The surface we are looking at is a mostly helical patch on an aspartyl-phosphate phosphatase of the Spo0E family. One stretch of helix offers a leucine and acidic glutamates. Beside it, a short loop carrying an aspartate leads into another helix, which presents a proline, an asparagine, a second aspartate and an arginine. Our binder, a nanobody, covers this patch.

Here is the target: MIEKLLEHAEEFENRTLSHMSTSDRVAASREVKKLILDINEVYKESKDPNLMDTMKRLTEKKKKIEKRIKGTPLV

And here is the starting nanobody: QLQLVESGGGLVQAGGSLRLSCTASGSTYSMGWFRQGPGKEREFVASIRWSDGTTYYVDSVKGRFTISRDNAKNTLYLQMNSLKSEDTAVYYCAAATSRTRPLSDHWGKGTRVTVSS

Backbone model:
Amino acid sequence: MIEKLLEHAEEFENRTLSHMSTSDRVAASREVKKLILDINEVYKESKDPNLMDTMKRLTEKKKKIEKRIKGTPLV
Amino acid sequence: QLQLVESGGGLVQAGGSLRLSCTASGSTYSMGWFRQGPGKEREFVASIRWSDGTTYYVDSVKGRFTISRDNAKNTLYLQMNSLKSEDTAVYYCAAATSRTRPLSDHWGKGTRVTVSS
């Protein structure tokens, strides 16, 4: 359960953001939002700080993905 | 297999102090403490990220407990001051070997702390 979520998080964190189409970025943003929410459900019970840190890292990556959806230059 | 060995538990009077130790058999990303009181679920107490020393504490122990490390000995410490009866629990050392693992990934056998009134 949590192991699969954390494996997914690691995979997502390692993805490159360059050369993604707009539709790729929208799909990725939705994917990571669900992942963050699912990890948070486990965090609510455990209060394990490594889960909170993982959610923070995923949130930062989500913000970067979303900036580029609005036509901001890719860099 | 990562092994975690706790020590330092015992009987102590309310208001007193106790220091717990936990030695890891190998490298860790983070280490910390959970505790389980009588009739309660195991709860997070405190943790430290090994690389940069960042600490986390549950609110009920802030200002009373201090987590620290000795990198050379692979040893984690929990200094517990101003102990209260509600701190009575089995204290478990916990560790993660990477940032993608929960702190609760590996456990020690626990060391008992009893705070008498």

Nothing here is measured in the laboratory; structures and outcomes alike are computed. Numbering runs sequentially along each chain, without an antibody scheme.

At the outset, binder residues 99 to 104, in the third binding loop, make most of the contacts, joined by the binder's S30, F44, R49 and Y56. In each round, a script makes replacements in the best design so far, which I will call the working design.

## Round 1

We begin with S to N at position 30, where the binder's serine hydrogen-bonds to the target's N50. Predicted affinity is lower, so we keep the starting design. The variant cannot be placed reliably on the target, which leaves us no new contacts to explain the loss.

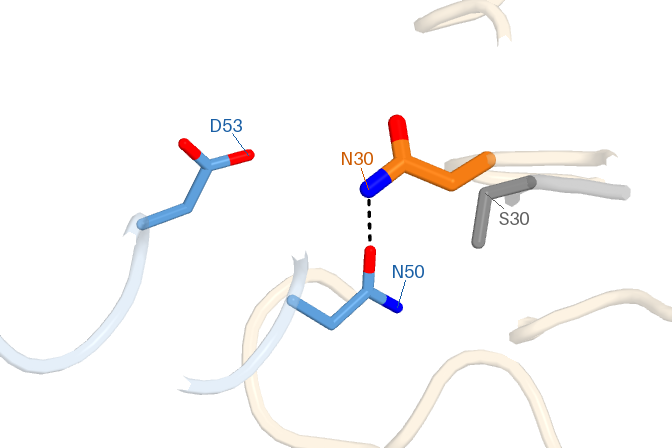
S to N at position 30, with the old side chain in gray, the new one in orange, and the target's N50 and D53 in blue. Dashes in these pictures mark polar contacts in a single prediction; only those that persist from model to model count as bonds in the text.

## Round 2

Next comes S to R at position 104. This serine holds the target's D48 through both backbone and side-chain hydrogen bonds. The replacement lowers predicted affinity and is dropped. No dependable binding pose emerges. Arginine might seem a natural partner for aspartate, but it may be too long for such a close approach.

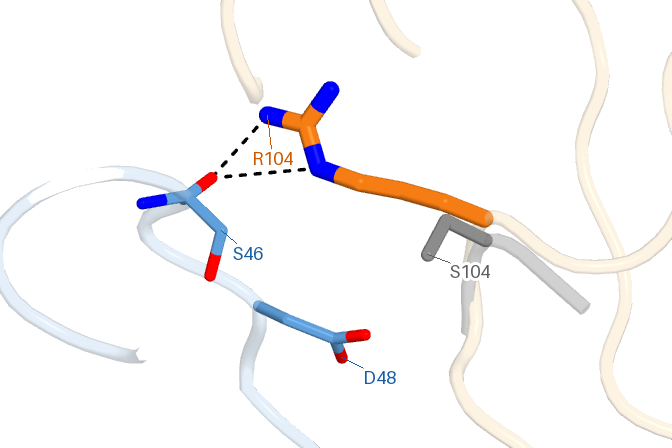
S to R at position 104, with the target's S46 and D48.

## Round 3

Now we pair R to H at position 49 with P to Y at position 102. The arginine forms a salt bridge with the target's D53, and the proline rests against the target's L6. Predicted affinity is far lower, and neither replacement stays. The pose is uncertain; losing the charge pair or the proline's stiffness could be responsible.

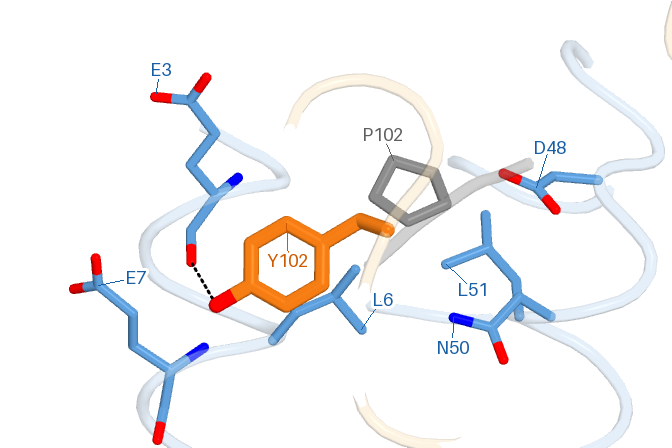
P to Y at position 102, among target residues including L6, N50 and L51.

## Round 4

Take Y to V at position 56 and T to A at position 100. The tyrosine lies against the target's P49 and hydrogen-bonds to its D53, while the threonine touches its E10. Predicted affinity is higher, and this becomes the working design. Both smaller side chains keep their packing partners, though the hydrogen bond goes. That bond appears dispensable, but the contacts do not explain the gain, and we cannot credit either replacement alone.

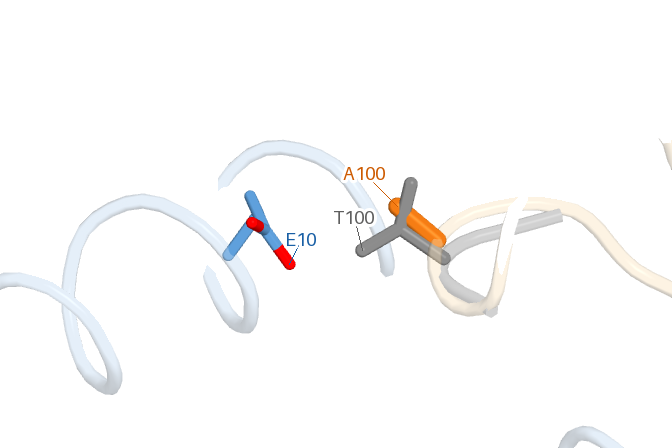
T to A at position 100, beside the target's E10.

## Round 5

Here we have S to G at position 30 and S to F at position 47. The first serine bonds to the target's N50, and the second only grazes its P49. Predicted affinity comes out far lower, so both serines stay. There is no trustworthy pose to inspect. Glycine offers no side-chain hydrogen bond, and phenylalanine may crowd the interface.

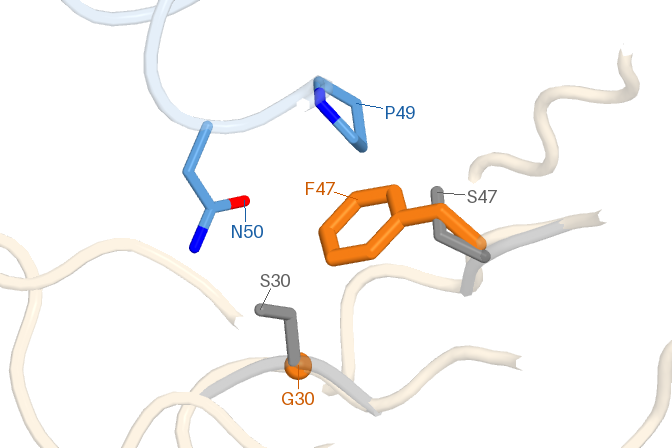
S to F at position 47 and S to G at position 30, laid onto the earlier design's pose, with the target's P49 and N50.

## Round 6

S to F at position 104 changes the serine that hydrogen-bonds to the target's D48. The result is much lower predicted affinity, and we set it aside. The binder's placement is unresolved, but a plausible reason is that a bulky ring replaces a hydroxyl well suited to a carboxylate.

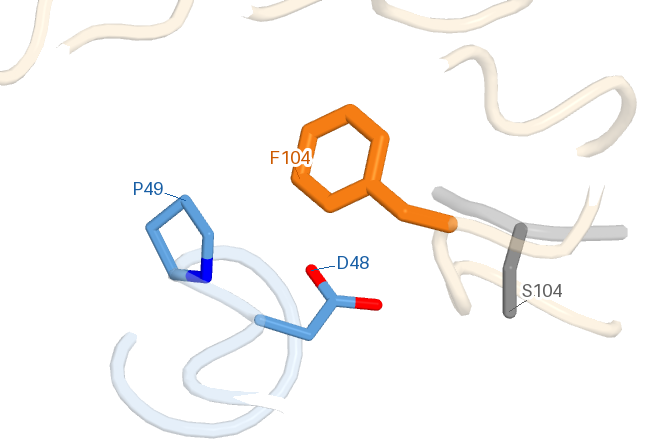
S to F at position 104, with the target's D48 and P49.

## Round 7

Consider G to D at position 53 of the binder, a glycine with no consistent contact with the target. Predicted affinity is essentially unchanged, and the glycine stays. The aspartate finds no steady partner either, which probably explains the indifference. Elsewhere, the binder's A100 loses touch with the target's E10, at no evident cost.

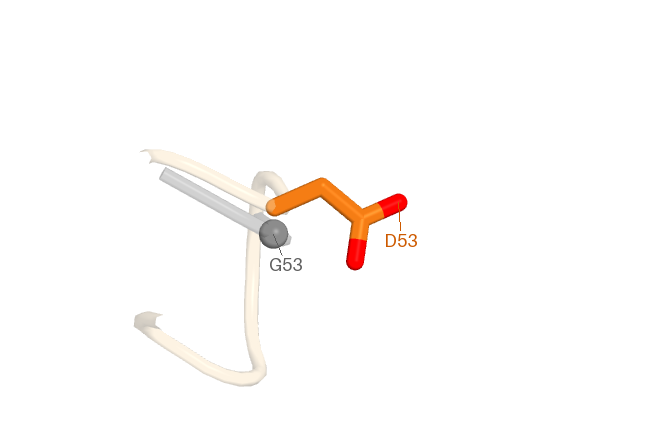
G to D at binder position 53, with no target residue near enough to draw.

## Round 8

This round combines R to Y at position 49 with A to T at position 96. The arginine pairs with the target's D53, and the alanine just brushes its N50. Predicted affinity holds about level, so the working design stands. Tyrosine hydrogen-bonds to the same aspartate, and threonine remains at the margin. Perhaps a neutral hydrogen bond can stand in for the salt bridge.

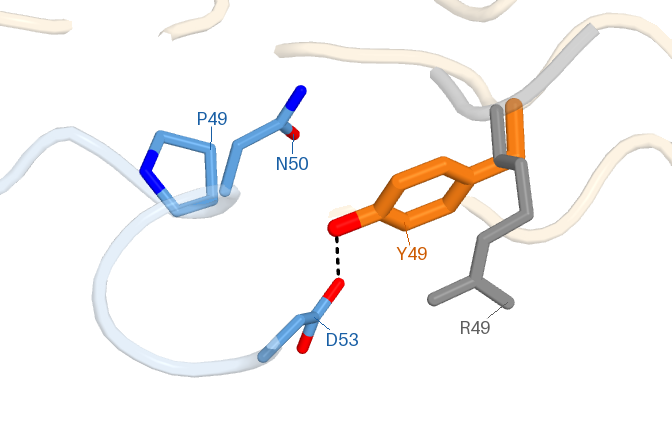
R to Y at position 49, with the target's P49, N50 and D53.

## Round 9

The replacements are S to Q at position 30 and A to R at position 100, affecting the hydrogen bond to the target's N50 and the packing against its E10. Predicted affinity is far lower, and both are discarded. With no convincing pose, we cannot apportion the loss. Putting a positive charge near a glutamate evidently guarantees nothing.

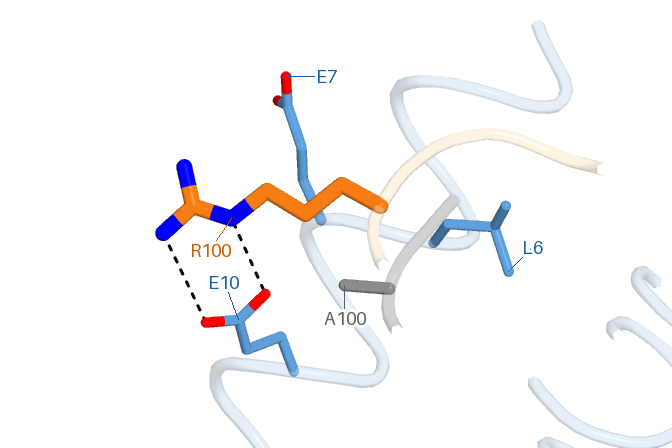
A to R at position 100, with the target's L6, E7 and E10.

## Round 10

We turn to S to T at position 98 and P to D at position 102. The serine skims the target's N50, and the proline sits against its L6. Together they give much lower predicted affinity and are not kept. The pose is doubtful. Aspartate should be a poor neighbor for a nonpolar leucine, though the threonine may contribute too.

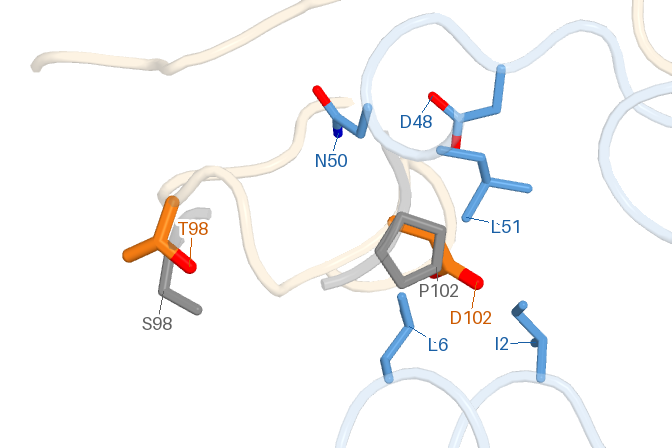
P to D at position 102 and S to T at position 98, with target residues including L6, N50 and L51.

## Round 11

S to N at position 30 now comes with L to I at position 103. The serine bonds to the target's N50; the leucine leans on its P49 and makes a backbone hydrogen bond with its D48. Predicted affinity ends up far lower, leaving the working design as it is. No clear pose results. Isoleucine branches close to the backbone and might disturb the loop, but its effect is not isolated.

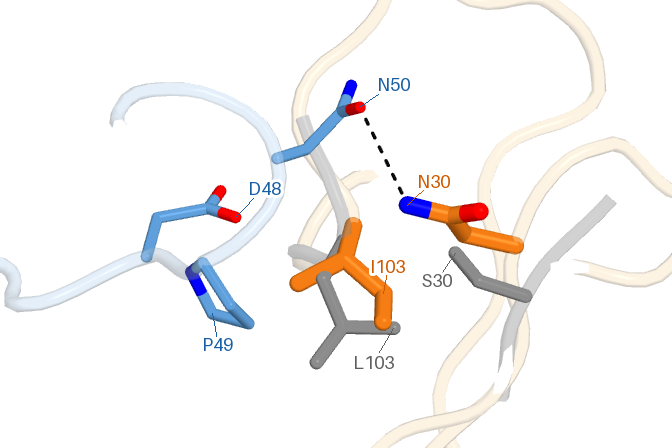
L to I at position 103 and S to N at position 30, with the target's D48, P49 and N50.

## Round 12

Next are R to L at position 99 and S to H at position 104. In the working design, this arginine forms salt bridges with the target's E10 and E13 and lies against its R57, despite their like charges. The serine bonds to the target's D48. Predicted affinity is far lower, and we keep neither.

Leucine still touches the target's R57 but loses the salt bridges, while histidine keeps the bonds to D48 and presses against it. The neighbors shift: the binder's L103 gives up its backbone bond and its contact with the target's P49, settling against D48 and L51, and the backbone bond to the target's N50 passes from binder R101 to P102. Either lost charge pairing or this rearrangement could account for the drop.

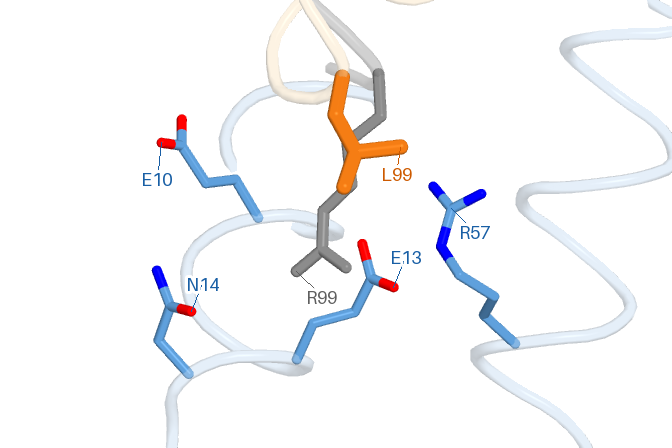
R to L at position 99, with the target's E10, E13, N14 and R57.

## Round 13

Now try R to K at position 101. The arginine makes a backbone hydrogen bond with the target's N50; its initial salt bridge to the target's E3 is already absent. Predicted affinity is higher, and lysine joins the working design. The backbone bond persists, so the contacts do not explain the gain. Possibly the slimmer side chain fits more easily while preserving the charge.

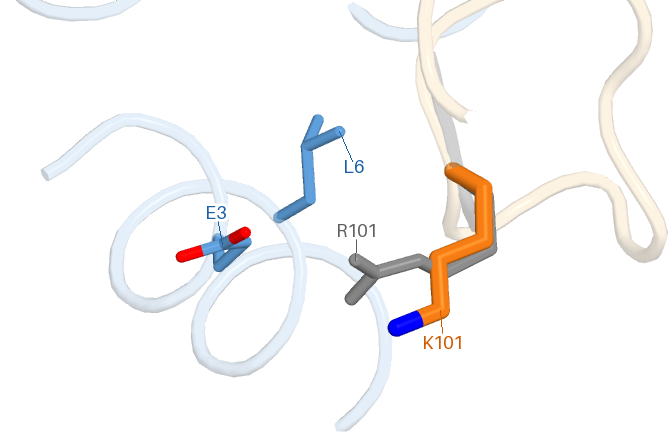
R to K at position 101, with the target's E3 and L6.

## Round 14

R to N at position 49 is paired with A to T at position 100. The old residues form a salt bridge with the target's D53 and touch its E10, respectively. This variant has much lower predicted affinity and is left behind. Threonine maintains the packing, but asparagine has no steady partner, and the binder's R99 loses its salt bridge to the target's E10. The lost charge pairs are a likely cause.

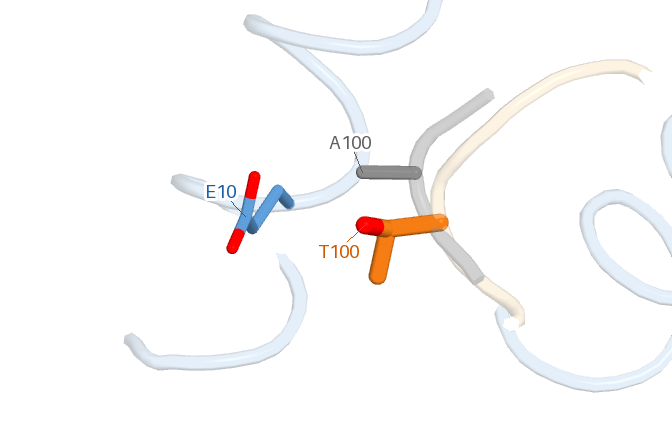
A to T at position 100, beside the target's E10.

## Round 15

Here are S to K at position 30 and R to K at position 49, at the residues that engage the target's N50 and D53. Predicted affinity is far lower, so neither carries forward. We get no reliable pose. Lysine may be too long at the first site, or miss arginine's hydrogen-bonding geometry at the second.

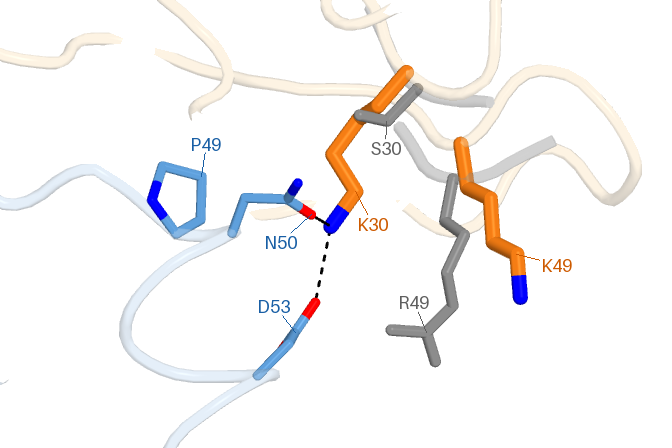
S to K at position 30 and R to K at position 49, with the target's P49, N50 and D53.

## Round 16

This time S to N at position 30 accompanies A to Y at position 100. The serine bonds to the target's N50, and the alanine touches its E10. Predicted affinity is higher, and both enter the working design.

Asparagine preserves the hydrogen bond, and tyrosine spreads across the target's E10 and E13. The binder's R99 loses its salt bridges to those glutamates but gains a backbone hydrogen bond with the target's R57. Since asparagine alone lowers predicted affinity in round 1, the broader packing is a tempting explanation. But the background has changed, and tyrosine is never tested alone.

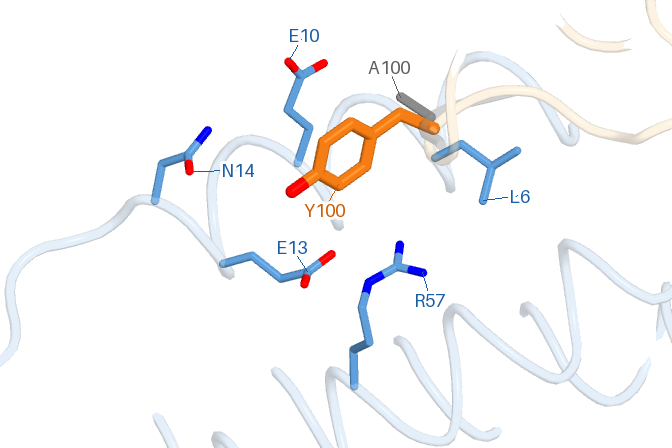
A to Y at position 100, with target residues including E10, E13 and R57.

## Round 17

We move to Y to D at position 29 and S to T at position 104. The tyrosine hardly reaches the target's N50, while the serine bonds to its D48. Predicted affinity is much lower, and the pair is dropped. Aspartate stays peripheral, and threonine retains only the backbone bond. The missing side-chain bond may matter, as may losing an aromatic residue that could support the binder's own loop.

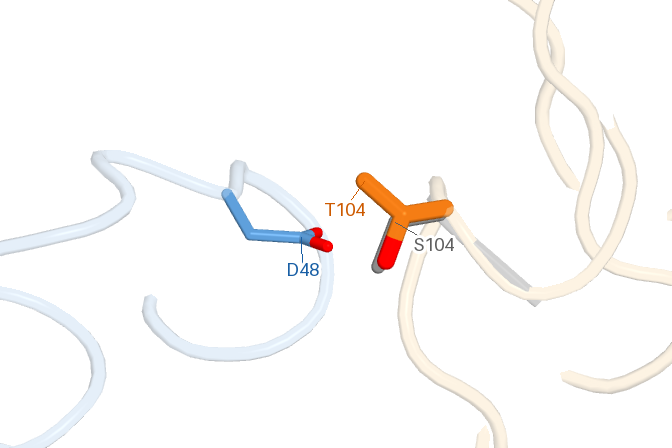
S to T at position 104, beside the target's D48.

## Round 18

Consider R to E at position 99 with S to L at position 104. The arginine has packing and a backbone bond with the target's R57, and the serine holds its D48. Predicted affinity is far lower, so the working design stands. The pose is unsettled. Glutamate could be repelled by the target's E10 and E13, and leucine has no hydroxyl to offer.

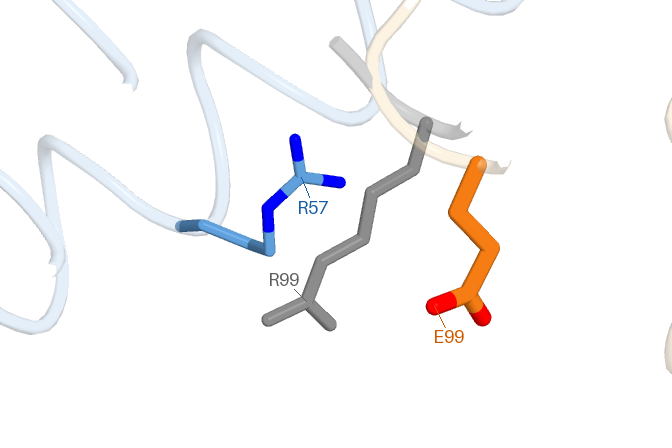
R to E at position 99, beside the target's R57.

## What the predictions favor

The best design overall comes from round 16: QLQLVESGGGLVQAGGSLRLSCTASGSTYNMGWFRQGPGKEREFVASIRWSDGTTVYVDSVKGRFTISRDNAKNTLYLQMNSLKSEDTAVYYCAAATSRYKPLSDHWGKGTRVTVSS

It carries S to N at position 30, Y to V at position 56, T to Y at position 100 by way of alanine, and R to K at position 101. Its predicted affinity is far higher than that of the starting design, although the modelled interface is only moderately confident.

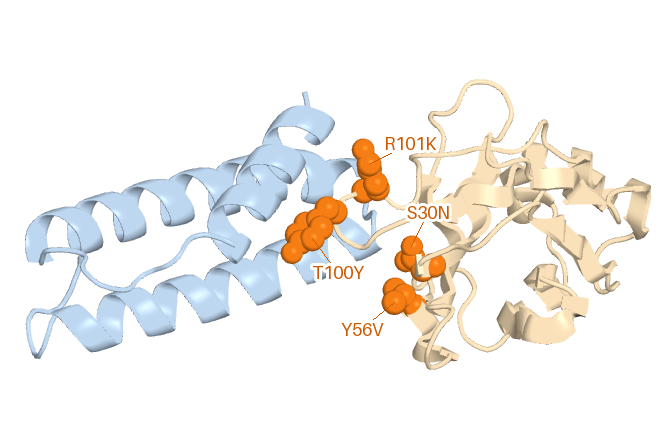
The whole final complex, with the target in pale blue, the binder in pale orange, and side chains that differ from the start as orange spheres.

So what does this target want? The predictions favor a binder loop fitted closely to the target's D48, P49 and N50. On the binder, that means lysine at 101 with its backbone bond, proline at 102 against the target's L6, leucine at 103 against its P49, and a small serine at 104 bonding to its D48. Every variant that replaces that serine has lower predicted affinity, though only arginine and phenylalanine are tested alone.

Around this core, they favor arginine at 99 against the target's R57, and tyrosine at 100 across its E10 and E13, together with a short hydrogen-bonding side chain at 30 facing its N50. The binder's F44, never varied, adds aromatic packing against the target's K47 and P49. Binder position 49 does best with arginine or tyrosine, both able to reach the target's D53, although that contact does not feature in the final interface.

What the predictions discourage is bulk at 104 and, on the less certain evidence of paired replacements, glycine or long side chains at 30, removing the arginine at 99, and disturbing the proline and leucine at 102 and 103.